Side-chain choices in a minibinder against SdhE

The site on the FAD assembly factor SdhE from Coxiella burnetii posed a mixed chemical problem. A tryptophan lay among lysines and arginines, with aspartates and prolines nearby, so a binder had to cover nonpolar surface while accommodating both kinds of charge.

Target sequence: MNEPLASKKIRWKCRRGMLELDILLERFYEEKFRSLTKNEKEIFNQLLDQPDPLLYDWLLGHVTPESSEFKKIIRKIQQLSS

Starting minibinder, 88 residues: SEEERERELVEYLVDKEYEQVLEYIADVYEYINGGGPPSDDEIDNLVDEYVDFLLKKQAINASPSARRRLKRKMKKRMRKKLREDANQ

Backbone model:
């Protein structure tokens, strides 16, 4: 029961108001989020707490995050678009 | 002054984000589609979460007092609005 509520909050956080980010994050949520492990879901939730410019750089730009866990989840998001 | 600028920031964000906070509460709790309105405690928790998220995602550097003031003002407005909607 509470699990769907937590997932809805995460889905809401995918809405950044930037077209390219919104497309990537919402697609990943719809297509992959449910198959993530509990730990991966938490890492995705933490990624969504990052500032929009940093998310843009990591997902669409030329910047690699320091966190290995962020690297892994970002790679999964980027792979969906290919 | 810095205090005055922060008060202006808080008022701006309350007004600017009002509709988005309301939509967040409605979507997350699905109260329009057959749930009753959330309790005051549930509203307060959602406002706290939304404000913390908003400040992080937009990289807004607000003092602890400004953050508390923003949360307090938004909670008051959401409770009032959602009570009004429940009386409809």
């Amino acid at each position: 029961m509470n699990e769907p509520l937590a997932s809805k909050k995460i889905r809401w956080k995918c809405r950044r108001g930037m077209l390219e980010l919104d497309i990537l994050l919402e697609r990943f949520y719809e297509e992959k989020f449910r198959s993530l492990t509990k730990n991966e879901k938490e890492i995705f939730n933490q990624l969504l707490d990052q500032p929009d410019p940093l998310l843009y750089d990591w997902l669409l730009g030329h910047v690699t995050p320091e966190s290995s866990e962020f690297k892994k989840i970002i790679r999964k998001i980027q792979q969906l678009s290919s | 002054s810095e205090e005055e600028r922060e008060r202006e920031l808080v008022e701006y964000l309350v007004d600017k984000e009002y509709e988005q906070v309301l939509e967040y509460i409605a979507d997350v709790y699905e109260y329009i589609n057959g749930g009753g309105p959330p309790s005051d405690d549930e509203i307060d928790n959602l406002v706290d979460e939304y404000v913390d998220f908003l400040l992080k995602k937009q990289a807004i550097n607000a003092s602890p007092s400004a953050r508390r003031r923003l949360k307090r003002k938004m909670k008051k407005r959401m409770r009032k609005k959602l009570r009004e909607d429940a009386n409809q």

All structures and binding changes here were computed predictions, not experimental observations. Each trial mutated the binder and was compared with the working design, the best variant up to that point.

1. Y50F/K56R improved predicted binding, and both mutations entered the working design. On binder helix 2, Y50 had lacked a stable partner, whereas F50 lay against target W12. R56 preserved the salt bridge to target D49, although it approached the positive target K13. Removing the hydroxyl may have favored aromatic packing, but neither mutation was tested alone.

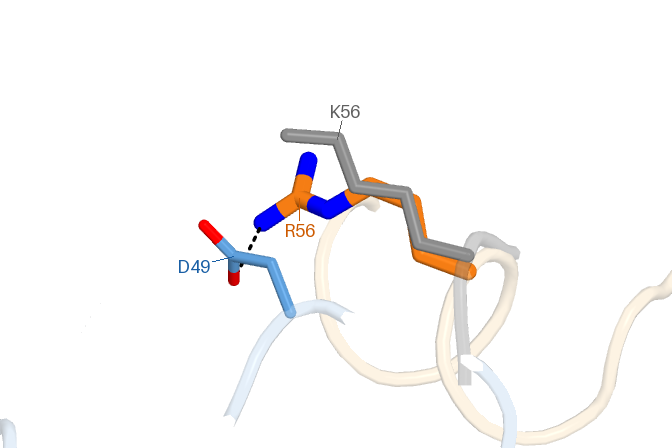
K56R beside target D49, with the old side chain gray, the new one orange and the target blue. Each close-up shows one of several predicted models, with close polar atoms joined by dashes; the description keeps to bonds found in a majority of the models.

2. D27W/Y31H greatly reduced predicted binding and was discarded. On binder helix 1, D27 had formed a salt bridge with target K8 and a hydrogen bond with target W12, while Y31 had covered target E3, P4, L5 and K8. The variant could not be placed reliably, leaving its contacts unknown.

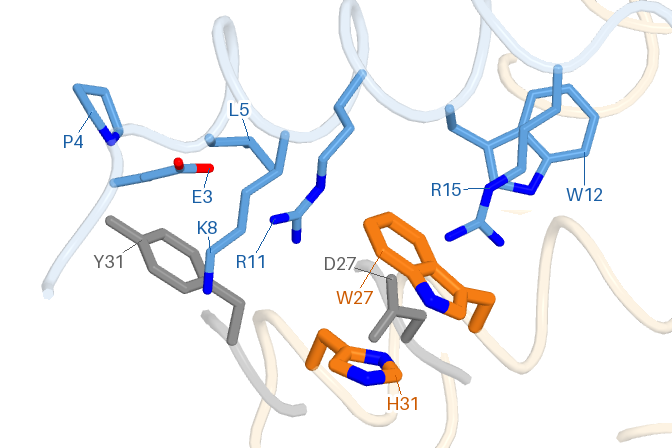
D27W/Y31H with target L5, K8 and W12.

3. D27M/K57R probably weakened predicted binding, so the working design stood. M27 still touched target K8 and W12, but without the aspartate's polar bonds. On helix 2, R57 retained the salt bridge to target D52 while bringing its charge near target R16. Either change could have carried a cost.

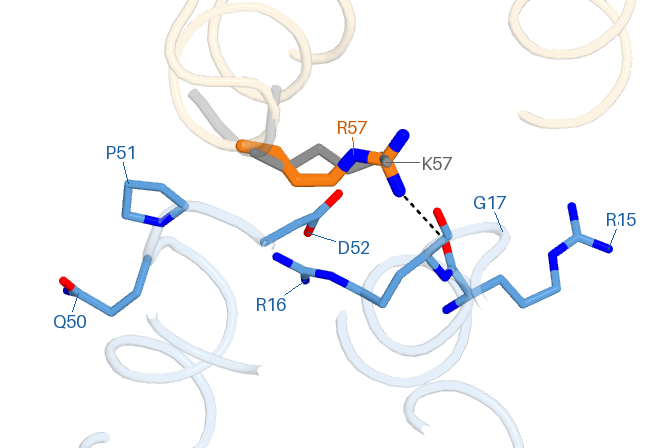
K57R with target R15, R16 and D52.

4. D27F/Y31N had a strongly negative predicted effect and was dropped. F27 spread across target K8, R11, W12 and R15 but could form no salt bridge, and N31 lost the tyrosine's contacts. Broader packing seemed a poor substitute for a carboxylate in this basic patch, though N31 may have contributed.

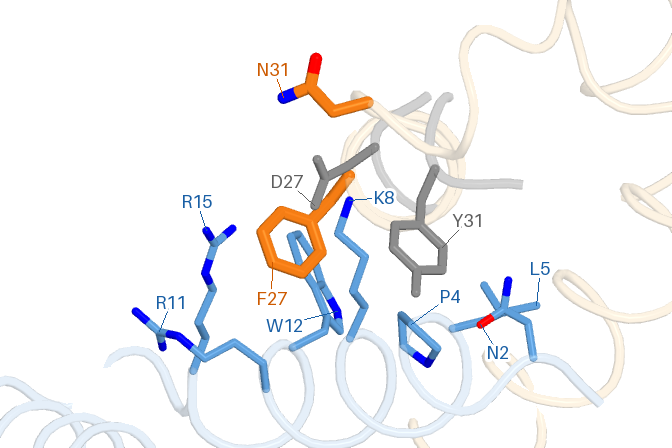
D27F/Y31N with target K8, R11, W12 and R15.

5. Q20R/V28I/K75R was predicted to strengthen binding and was carried forward. On helix 1, Q20 had only grazed target W12 and R15, whereas R20 hydrogen-bonded to the latter's backbone. I28 extended the valine's packing on target K9 to target L5 and K8. Position 75, on helix 3, had no lasting contact in either form. Longer reach at 20 or 28 plausibly explained the gain.

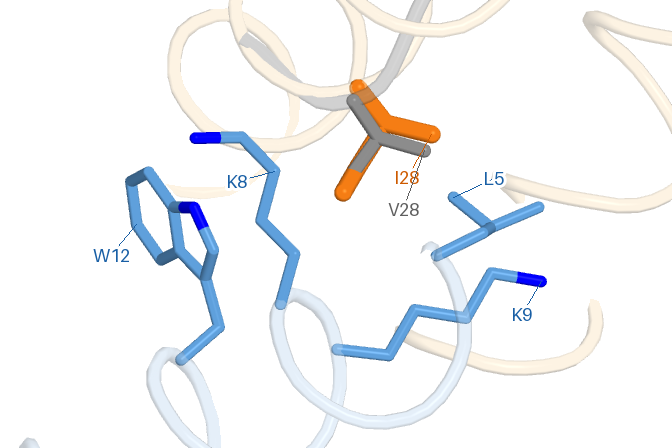
V28I with target L5, K8 and K9.

6. R20W/E23V reduced predicted binding and was not kept. W20 rested on target W12 and R15 but gave up the arginine's hydrogen bond to the target backbone. V23, on helix 1, contacted target W12 as the glutamate had. The lost bond may have mattered, as may valine's low helix propensity.

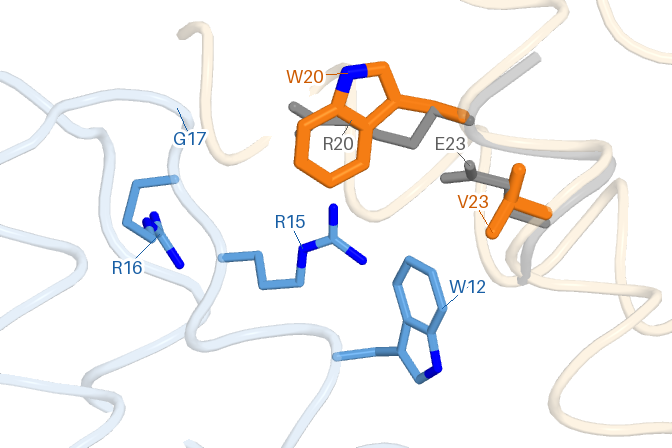
R20W/E23V with target W12 and R15.

7. E23D/Y31A/R56K left predicted binding essentially unchanged, and the working design stayed. D23 scarcely reached target W12, and K56 maintained the salt bridge to target D49. Of the tyrosine's partners, A31 kept only target K8. This suggested that the large ring at 31 was dispensable, unless the other mutations offset its loss.

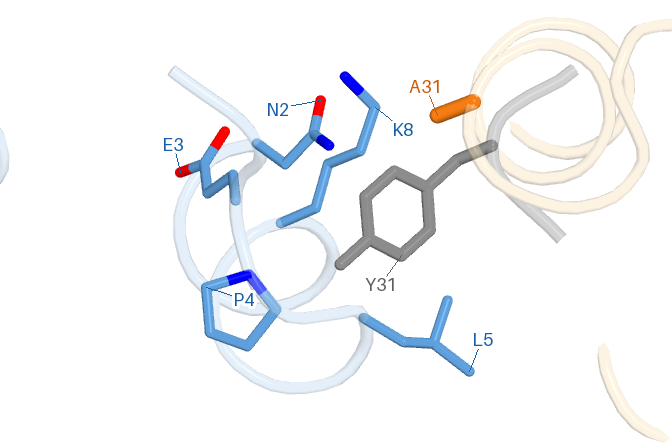
Y31A with target E3, P4, L5 and K8.

8. Y31F/F50W/F53Q was predicted to be damaging and was set aside. F31 lost the tyrosine's hydrogen bond to the backbone of target E3, while W50 remained against target W12. On helix 2, F53 had contacted target K13 and R16, but Q53 reached only the lysine. Poorer coverage of these long side chains was one possible cause.

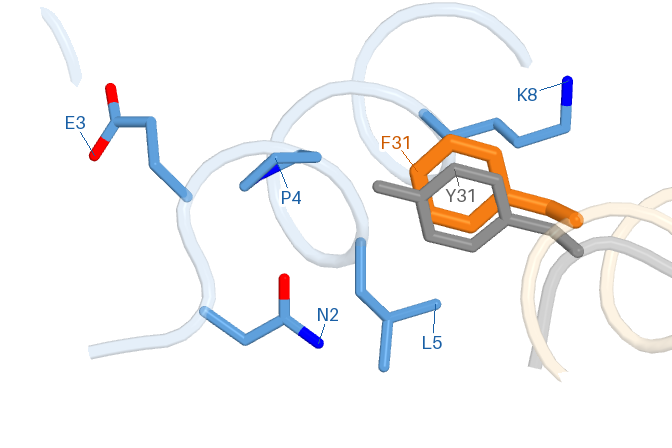
Y31F with target E3, P4, L5 and K8.

9. Y24T/Y31I/F53V sharply weakened predicted binding and was rejected. Binder Y24 had lain against target K9 and W12, Y31 against the target's N-terminal stretch, and F53 against target K13 and R16. No dependable arrangement emerged for the variant. Smaller, beta-branched residues may have compromised both packing and the binder's helices.

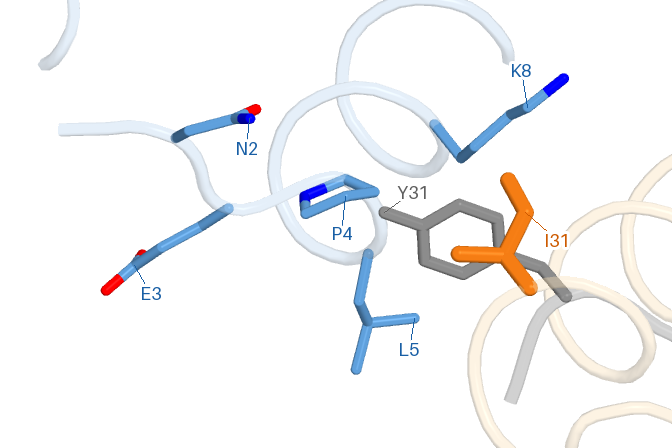
Y31I with target E3, P4, L5 and K8.

10. E23F/I32V had a slightly negative predicted effect and was not adopted. Despite its size, F23 only brushed target W12, which the glutamate had packed against. V32, on helix 1, still met target L5, and binder E49 lost its packing on target K9. A somewhat looser fit could have accounted for the small decline.

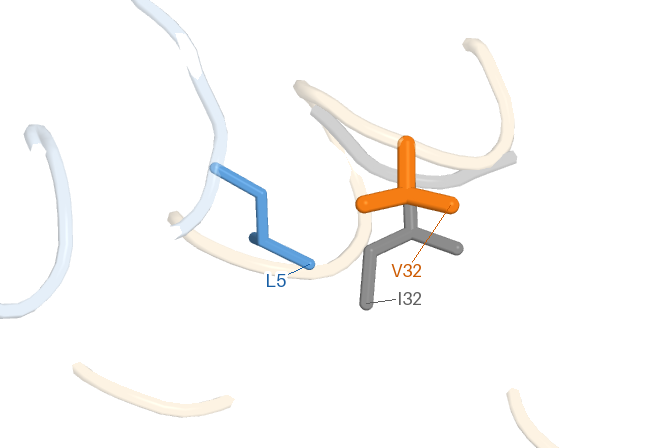
I32V with target L5.

11. E23L/Y31S was predicted to be advantageous and joined the working design. L23 kept the contact with target W12, now through a nonpolar side chain. S31 exchanged the tyrosine's broad contacts for a hydrogen bond to target K8, and binder D27 gained a backbone hydrogen bond with that lysine. The benefit could have come from either mutation or both.

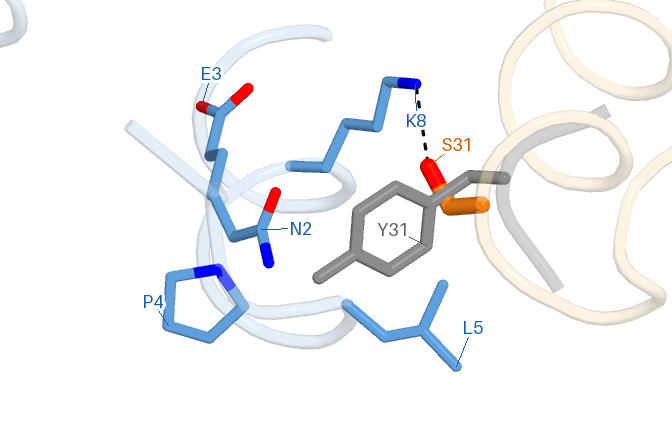
Y31S with target E3, P4, L5 and K8.

12. Y29L/A59G reduced predicted binding severely and was discarded. In a binder loop, G59 lost most of the alanine's contact with target P51. Position 29, on helix 1, had no persistent target partner before or after, yet binder L23 and Y24 came away from target W12. An indirect shift of helix 1 was possible, since contacts at the mutated positions hardly explained so large a loss.

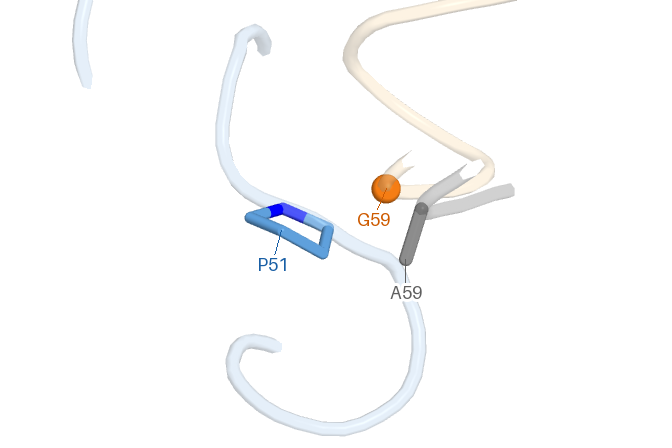
A59G with target P51.

13. L46Q/K57F was predicted to be highly damaging and was not retained. On helix 2, L46 had made only marginal contact with target K9. K57, however, had formed a salt bridge with target D52 and hydrogen bonds to the backbones of target R16 and D52. The variant's placement was uncertain, but losing the lysine's charged group seemed the likelier cause.

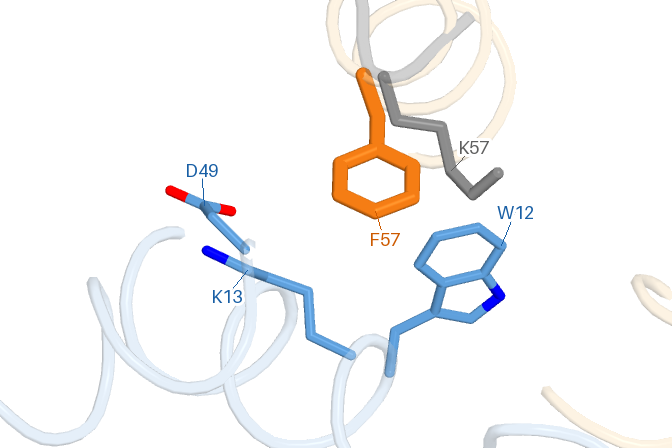
K57F, with the old binder laid onto the new pose, alongside target W12, K13 and D49.

14. E8A/L23G/A59G was predicted to be tolerated, with no clear change, and the working design stood. Binder position 8, on helix 1, made no sustained target contact either way. G23 nearly lost target W12, and G59 no longer held target P51. Both contacts therefore appeared expendable, which pointed toward Y29L as the larger problem in trial 12 without proving it.

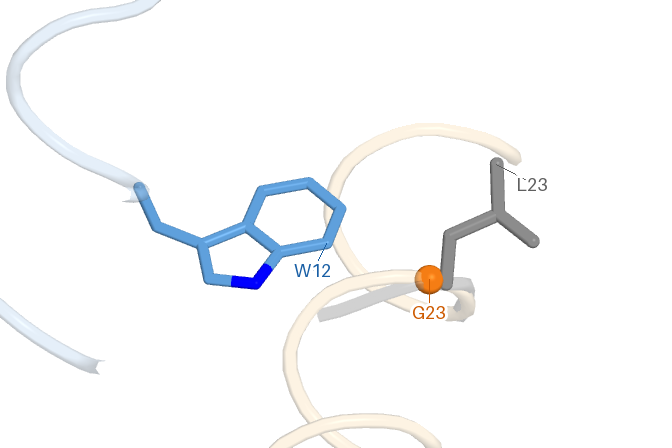
L23G with target W12.

The best design overall was that of trial 11. It carried Q20R/E23L/V28I/Y31S/Y50F/K56R/K75R, and its predicted binding was greatly improved over the start, with a confidently modelled interface.

Final sequence: SEEERERELVEYLVDKEYERVLLYIADIYESINGGGPPSDDEIDNLVDEFVDFLLRKQAINASPSARRRLKRKMRKRMRKKLREDANQ

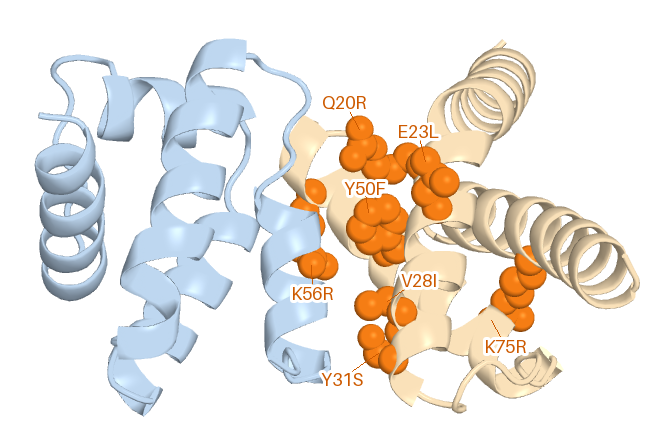
The whole final complex, with the target pale blue, the binder pale orange and side chains that differ from the start as orange spheres.

The predictions favored a binder that surrounded target W12 with nonpolar surface and paired the charges around it. On binder helix 1, this meant an aromatic Y24 against the tryptophan, an acidic D27 bridging target K8 and R11, and aliphatic I28 and I32 against target L5. On binder helix 2, aromatic F50 met target W12 and F53 covered target K13 and R16. Binder E49 paired with target K9, a basic residue at 56 with target D49, and K57 with target D52.

Binder positions 23 and 31 were more permissive, with leucine and serine in the best combination, and arginine appeared to suit position 20. Because mutations always came in groups, the cautions remained inferences. The predictions disfavored variants that put hydrophobic residues at 27, removed the rings at 24 and 53, lost the positive charge at 57, or replaced Y29, even though that tyrosine had no stable contact with the target.